A minibinder against a helical face of blasticidin-S deaminase

This site on blasticidin-S deaminase from Actinomycetes asks a binder to cover hydrophobic surface while accommodating the polar groups around it. Alanines, a valine, a methionine and a leucine lie along a helix, interspersed with glutamine, lysine and arginine. All structures and binding outcomes described here are computed predictions, and none has been measured.

Target sequence: MRDTDRALVQAAMAVVKLRCRSDNHTVAAAARTTDGRVFTGVNVYHFTGGPCAEVVAIGAAATQGAGELETIVAVGDRGRGVIPPCGRCRQVLLDYFPSIRVIVGPPEALRAVPVADLLPETYVWSDHQVEVPAGPPRTGVWPMPVVPGSRQAAED

Starting binder: MYLWSNLVIYFDRGQLVVKSFYVKAKSEREAERKAERVARKILKLYGKNLEQSGVFFHLERRLN

The two are predicted to dock like this:
């Protein structure tokens, strides 16, 4: 694990200590951009479904005009240490930042892994597009081309 | 003797601030004590204390 990855974990640990003081905020995330800026967030717990810390950190970065996120990590309160992202956050991270690395694992064996490794056989929006052999792949956007969940065009 | 890489991390007017520094120590316990001492001095310059911060230390390398 790189020194900058360790520092990112420590940033999330500091935010947990300093800001996760109630049942409303129990997880902190820290994200590093490709140019080295760090953005943080805490989850917003609500029974109707509040954003995970990772989503809040993405929003904080976006508010500051940050570019691509390179690495992200989440740390839980009460000594839980590094926690893996929930399924929703895995999909958001993959869609927004397909090259992002996510720090996961136990304290003695932390590792940064590509987000795609956390979503094998994931839903891919471009799989529902008509095959067009030109132009770059579309990722991390909200086009309205094809009804989600329709039969896979590739031979299943 | 070892070189220890340290961070002190705190909020300043809503912004997360990270300050790095080194200490020399023969053990993790000594490194922790020295890191907290240096962190207190840094924090005092900004009107903060250890309870308003996270202090971290990591073994960097062996010295001779």
């Amino acid at each position: 694990m790189r020194d900058t990855d360790r520092a990112l974990v420590q940033a999330a640990m500091a935010v947990v200590k300093l800001r996760c003081r109630s049942d409303n905020h129990t997880v902190a995330a820290a994200a590093r951009t490709t140019d080295g800026r760090v953005f943080t967030g805490v989850n917003v717990y609500h029974f109707t479904g509040g954003p995970c810390a990772e989503v809040v950190a993405i929003g904080a970065a976006a508010t500051q005009g940050a570019g691509e996120l390179e690495t992200i990590v989440a740390v839980g309160d009460r000594g839980r240490g590094v926690i893996p992202p929930c399924g929703r956050c895995r999909q958001v991270l993959l869609d927004y930042f397909p090259s992002i690395r996510v720090i996961v694992g136990p304290p003695e064996a932390l590792r940064a892994v590509p987000v795609a490794d956390l979503l094998p056989e994931t839903y891919v929006w471009s799989d529902h597009q008509v095959e067009v052999p030109a132009g770059p792949p579309r990722t991390g956007v909200w086009p309205m081309p094809v009804v989600p969940g329709s039969r896979q065009a590739a031979e299943d | 003797m070892y070189l220890w890489s340290n961070l002190v991390i705190y909020f300043d007017r809503g912004q997360l601030v990270v300050k790095s520094f080194y200490v020399k120590a023969k053990s993790e316990r000594e490194a922790e004590r020295k890191a907290e001492r240096v962190a207190r001095k840094i924090l005092k310059l900004y009107g903060k204390n250890l309870e308003q911060s996270g202090v971290f230390f990591h073994l960097e390398r062996r010295l001779n």

The 64-residue binder lays three strands against the helix. On the first, Leu7 meets target Ala7 and Gln10, Ile9 meets Gln10 and Ala14, and Phe11 meets Leu18 and Arg19. On the second, Leu16 covers target Val15. On the third, Phe56 lies against target Gln10, Met13 and Ala14, and His58 hydrogen-bonds to Arg6. Every substitution is in the binder, and each variant is compared with its parent, the best design so far.

The first variant combines Gly54Ala with His58Leu and is far less likely to bind, by the model. In the parent, Gly54 only grazes target Ala14 and Lys17 from the third strand. Leucine cannot reproduce the hydrogen bond of His58 to target Arg6, a possible cause, but the variant has no reliable placement to inspect.

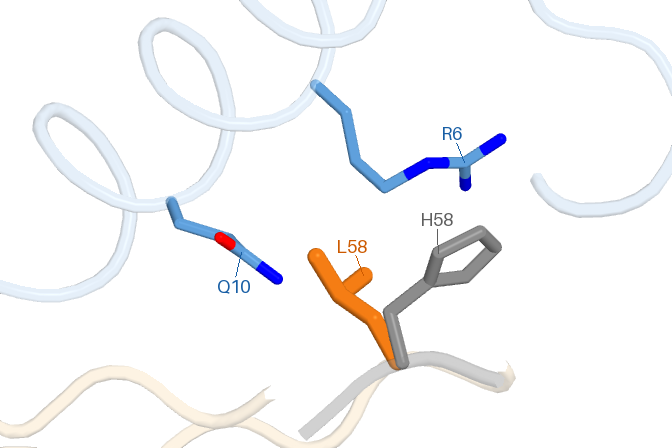
His58Leu beside target Arg6 and Gln10, with the old side chain in gray, the new one in orange and target residues in blue. Only one of the repeated predictions is pictured each time, with dashes for its possible hydrogen bonds; a bond that most other predictions lack is treated as absent in the text.

With Ser53Glu and His58Glu, predicted affinity falls steeply. Ser53, in a loop, normally makes a backbone hydrogen bond to target Lys17, while His58 engages target Arg6. Acids might seem natural partners for these basic residues, yet no convincing complex forms, so complementary charge is apparently not enough.

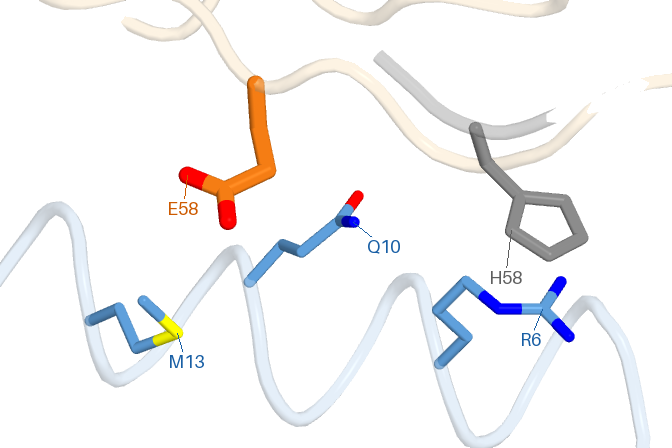
His58Glu laid onto the parent's pose, with target Arg6, Gln10 and Met13.

Tyr10Phe with Phe57Val is favored by the calculation, and both are carried forward. Either ring at binder position 10 only brushes target Leu18, and position 57 has no lasting target contact before or after. Elsewhere, binder Phe11 gains target Val15, while binder Leu50 loses a backbone hydrogen bond to Lys17. The benefit may be indirect, perhaps through how the sheet sits.

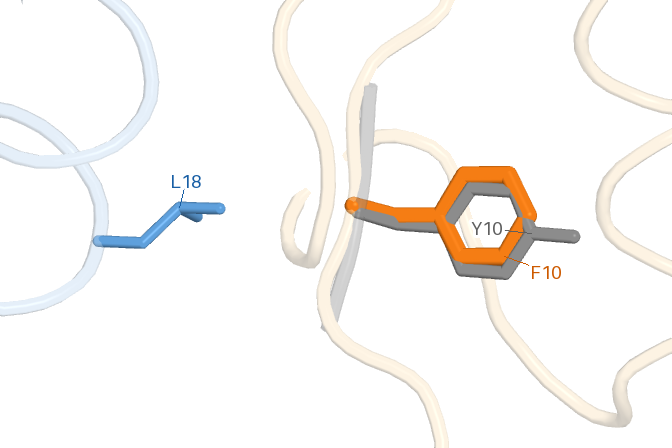
Tyr10Phe beside target Leu18.

Leu7Ile lowers predicted affinity. In the new parent, leucine rests on target Ala7, whereas isoleucine leans on Gln10 instead. The two are equally large, so the cost probably lies in shape, with branching close to the backbone leaving the alanine less covered.

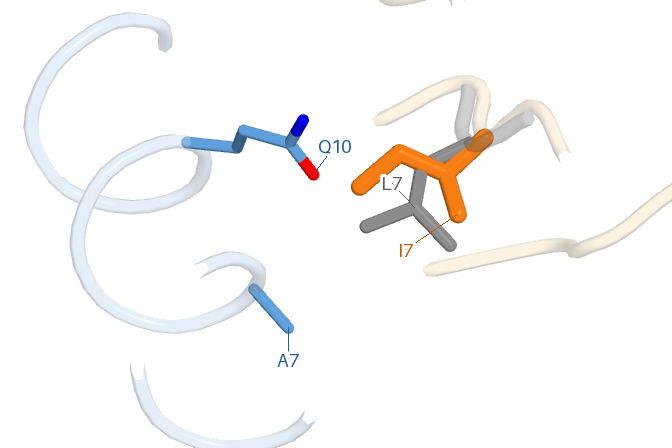
Leu7Ile with target Ala7 and Gln10.

Phe11Tyr and Ser53Pro together are predicted to be severely damaging. The binder no longer docks reliably. Tyrosine adds a hydroxyl to a ring that lay against target Val15, Leu18 and Arg19, and proline constrains the loop backbone that bonded to Lys17. Either could be responsible.

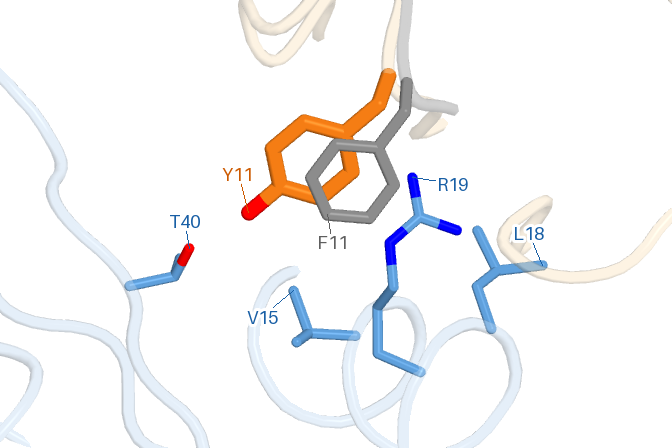
Phe11Tyr superimposed on the parent's pose, with target Val15, Leu18, Arg19 and Thr40.

Glu51Met with His58Leu is strongly disfavored by the calculation, which finds no dependable binding mode. The loop residue Glu51 only skims target Lys17 and Leu18, so suspicion falls on losing the histidine's bond to target Arg6, although the pairing prevents a firm assignment.

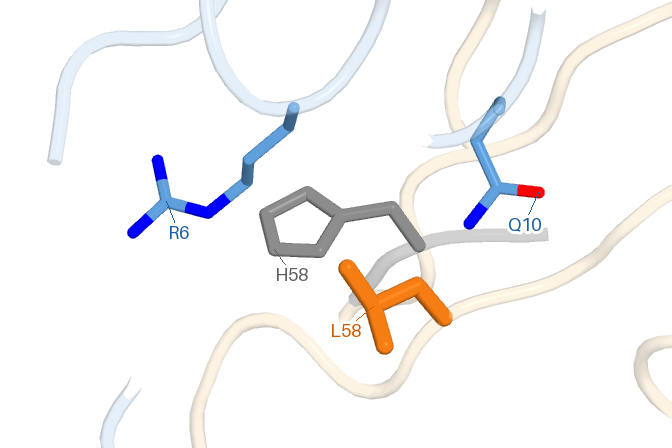
His58Leu near target Arg6 and Gln10.

Glu51Val plus Ser53Met is much less likely to bind, by the model. Two polar residues become hydrophobic in the loop beside target Lys17 and Leu18, and the binder's placement becomes uncertain. A backbone hydrogen bond needs no particular side chain, but the loop shape that presents it may.

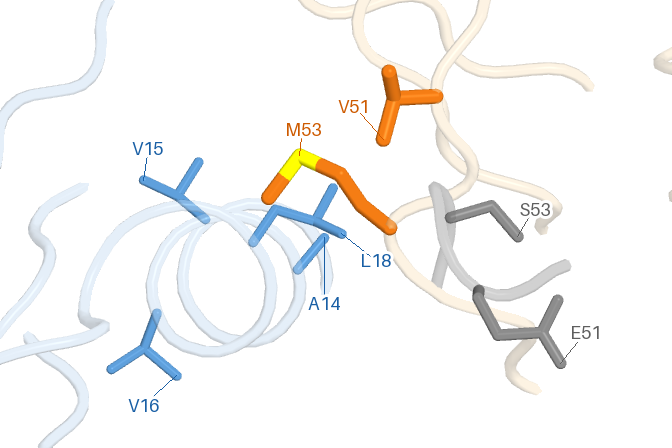
Ser53Met and Glu51Val laid onto the parent's pose, with target Ala14, Val15, Val16 and Leu18.

Leu7Phe paired with Ser53Asn brings a large fall in predicted affinity. Phenylalanine may be too bulky where leucine met target Ala7, or asparagine may disturb the loop beside target Lys17. Without a trustworthy complex, both ideas remain conjecture.

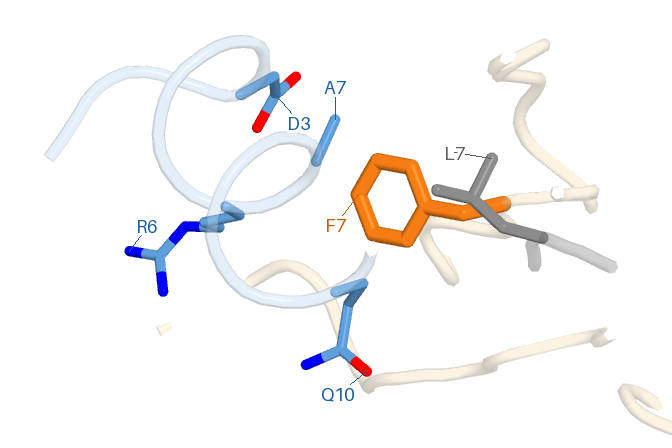
Leu7Phe among target Asp3, Arg6, Ala7 and Gln10.

Phe10Leu with Phe56Leu is predicted to be very damaging. No clear docking survives. Binder Phe10 makes only glancing contact with target Leu18, but Phe56 spans Gln10, Met13 and Ala14, a stretch of helix that leucine plausibly cannot cover as well as a flat ring does.

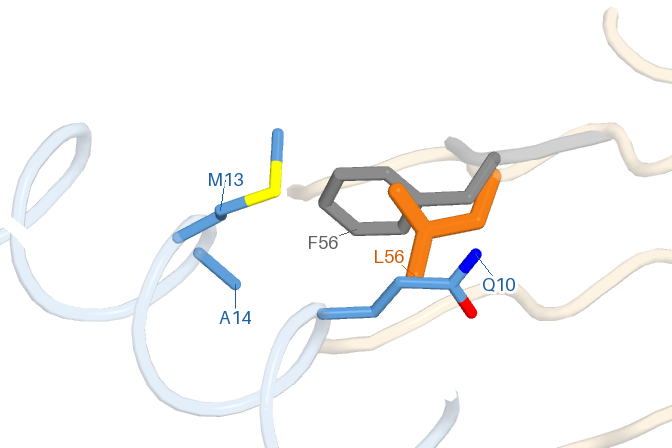
Phe56Leu overlaid on the parent's pose, with target Gln10, Met13 and Ala14.

For Ile9Met with Gln52Tyr, predicted affinity drops sharply. In the parent, Ile9 fits against target Gln10, Ala11 and Ala14, while Gln52 just reaches Leu18 from the loop. The variant has no settled position. Flexible methionine may fit poorly over the alanines, though the large tyrosine could also be at fault.

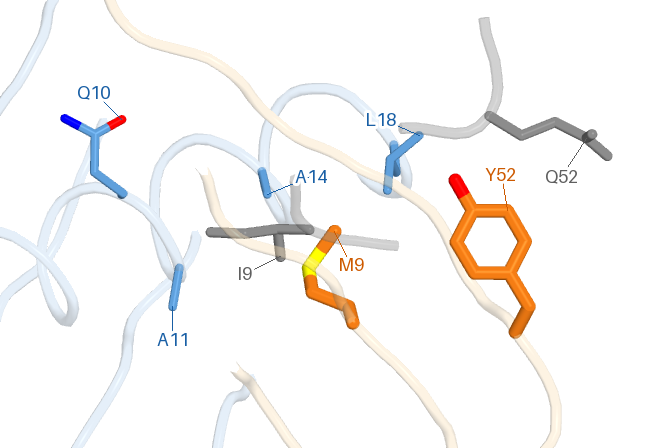
Ile9Met and Gln52Tyr with target Gln10, Ala11, Ala14 and Leu18.

For Leu7Asn with Lys26Arg, predicted affinity rises, and this variant becomes the parent. Binder position 7 trades its nonpolar contact with target Ala7 for a hydrogen bond to Gln10, and binder Leu16 now also reaches target Ala11. Loop position 26 has no steady partner on the target with either residue. The pairing of two amides is an attractive explanation, but neither substitution is tested alone.

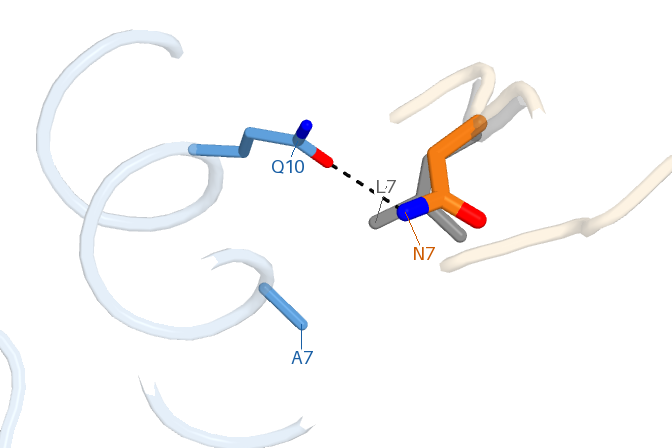
Leu7Asn beside target Ala7 and Gln10.

Phe11Glu combined with Gln52Leu is heavily disfavored by the calculation. No well-defined complex emerges. Gln52 is peripheral, whereas Phe11 covers target Val15, Leu18 and Arg19. Burying a carboxylate against the valine and leucine would probably cost more than the arginine could repay.

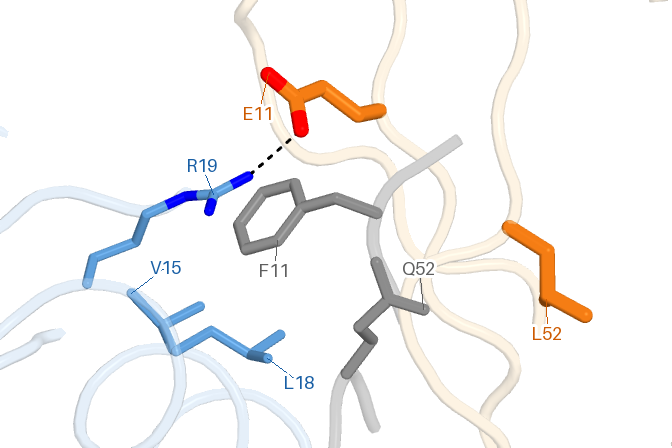
Phe11Glu and Gln52Leu with target Val15, Leu18 and Arg19.

Leu16Arg and Phe56Tyr make binding far less likely, by the model. Arginine puts a charge where leucine covered target Ala11 and Val15, and tyrosine adds a hydroxyl to the ring over Gln10, Met13 and Ala14. The charge looks the harsher change, but the binder cannot be placed well enough to tell.

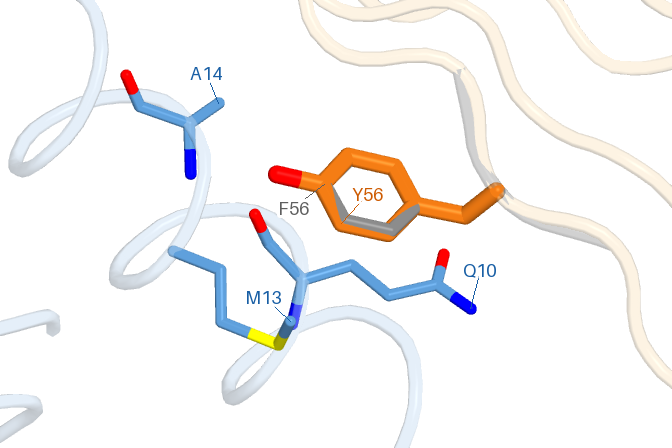
Phe56Tyr laid onto the parent's pose, with target Gln10, Met13 and Ala14.

Asn6Val with His58Arg is disfavored by the calculation. Binder position 6, on the first strand, makes no regular target contact either way. Arg58 forms a salt bridge with target Asp3 and still lies against Arg6, but the histidine's hydrogen bond is gone and two positive charges now sit close together. Those costs may outweigh the new ion pair.

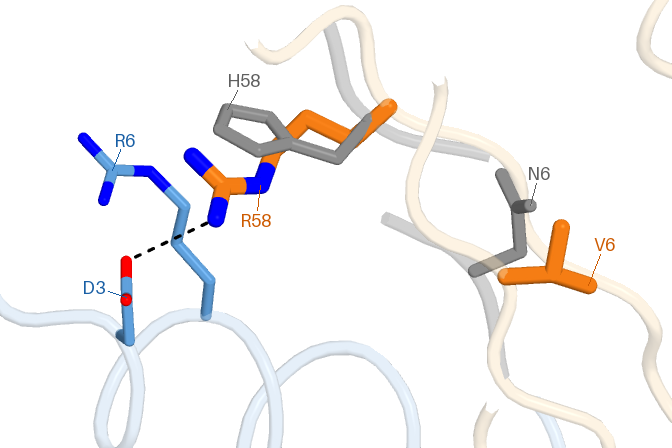
His58Arg and Asn6Val with target Asp3 and Arg6.

Lys24Glu is predicted to be tolerated, with essentially no change, and is not carried forward. Neither side chain at this second-strand position engages the target, which probably explains why reversing the charge matters so little.

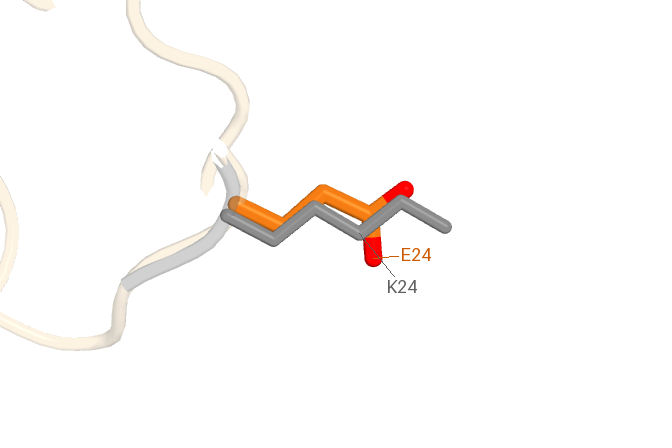
Lys24Glu, with no target residue near enough to be drawn.

Phe56Ile sends predicted affinity far down. Replacing the ring that lay across target Gln10, Met13 and Ala14 is enough by itself to leave the docking unresolved. Hydrophobicity alone seems insufficient here, in keeping with the earlier leucine variant.

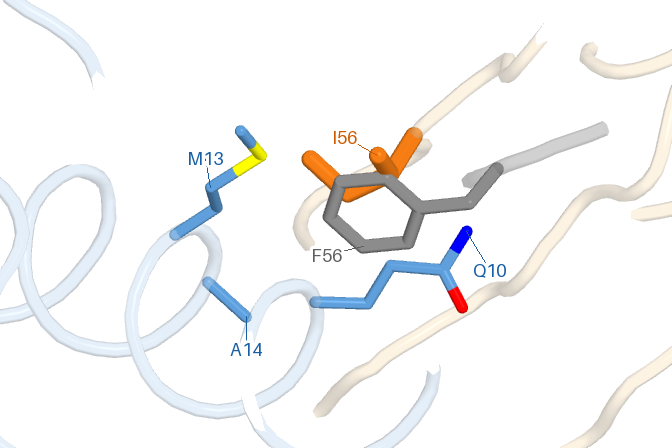
Phe56Ile with target Gln10, Met13 and Ala14.

Gly54Ala on its own is predicted to be advantageous and joins the parent. Where glycine only grazed target Lys17, the new methyl group settles against Ala14, which binder Phe56 gives up. It probably fills a small gap, and may also steady the strand. This points to His58Leu as the trouble in the first variant, although the parent has changed since then.

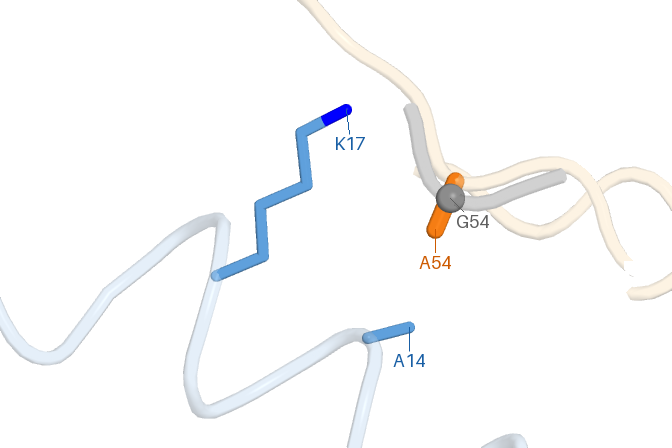
Gly54Ala beside target Ala14 and Lys17.

Asn7Glu with Ile9Val is strongly disfavored by the calculation. Glutamate keeps a hydrogen bond to target Gln10, while the shorter valine holds Ala14 but no longer reaches Gln10. Looser packing and an added charge may both contribute, but these modest contact changes do not fully explain so large a loss.

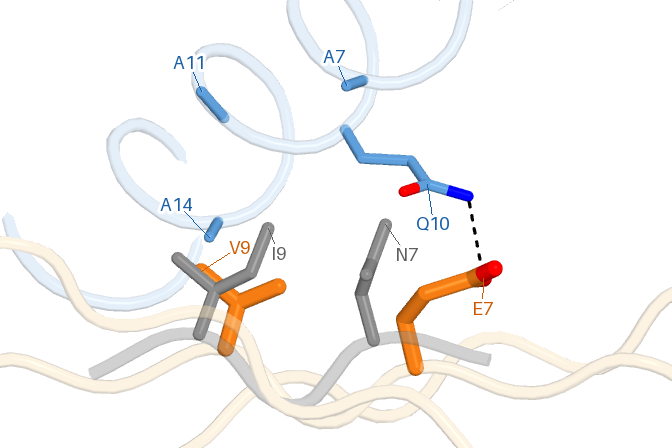
Ile9Val and Asn7Glu with target Ala7, Gln10, Ala11 and Ala14.

When Ile9Val is paired with Phe56Tyr, predicted affinity falls. Valine again loses target Gln10. Tyrosine preserves the ring's contacts with target Gln10 and Met13 and adds a hydrogen bond to the backbone of Ala14. It therefore appears to fit, and the valine shared by these two variants is the likelier liability.

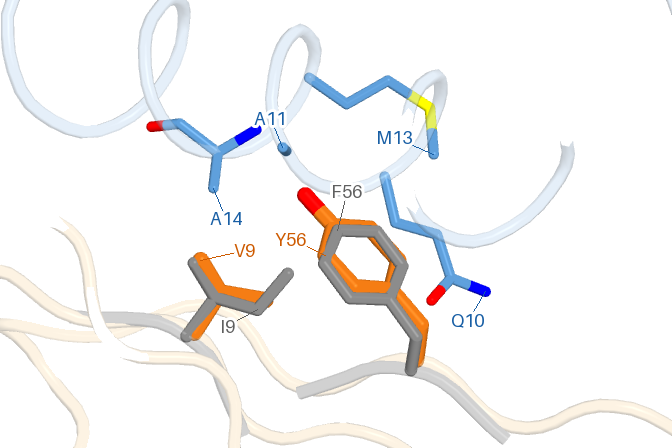
Phe56Tyr and Ile9Val with target Gln10, Ala11, Met13 and Ala14.

The best design of the series carries Leu7Asn, Tyr10Phe, Lys26Arg, Gly54Ala and Phe57Val. By the model, it is far more likely to bind than the start, and its interface is predicted with confidence.

Final binder: MYLWSNNVIFFDRGQLVVKSFYVKARSEREAERKAERVARKILKLYGKNLEQSAVFVHLERRLN

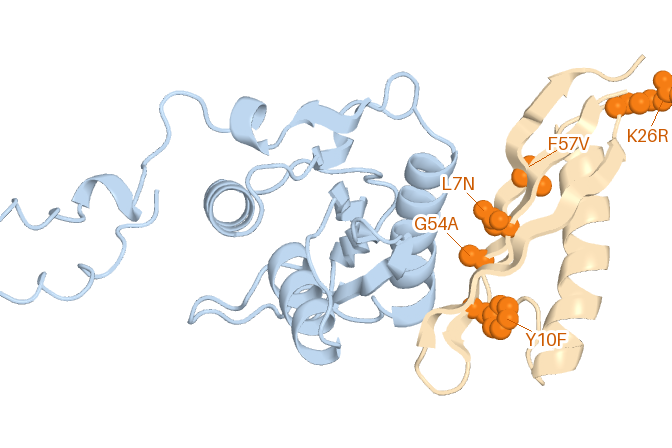
The final complex, with the target in pale blue, the binder in pale orange and side chains that differ from the start as orange spheres.

Against this helix, the predictions favor a closely fitted hydrophobic center. That means isoleucine at binder position 9 against target Gln10 and Ala14, an aromatic ring at 56 over Gln10 and Met13, and a small alanine at 54 on Ala14. Binder Phe11 and Leu16 extend the nonpolar cover across target Ala11, Val15 and Leu18 and on to Arg19. Around this center, the predictions favor neutral hydrogen-bonding partners: binder Asn7 for target Gln10, His58 for Arg6, and Ser53 for a backbone bond with Lys17.

The clearest predicted penalties come from isoleucine at binder position 56 and, less severely, at 7. Paired substitutions also argue, with less certainty, against shortening or reshaping Ile9, putting polar or charged groups at 11 or 16, replacing His58, and altering the loop from 51 to 53. Despite the target's basic residues, no variant with an added acid improves predicted binding, so shape and well-placed hydrogen bonds appear to count for more than opposite charge.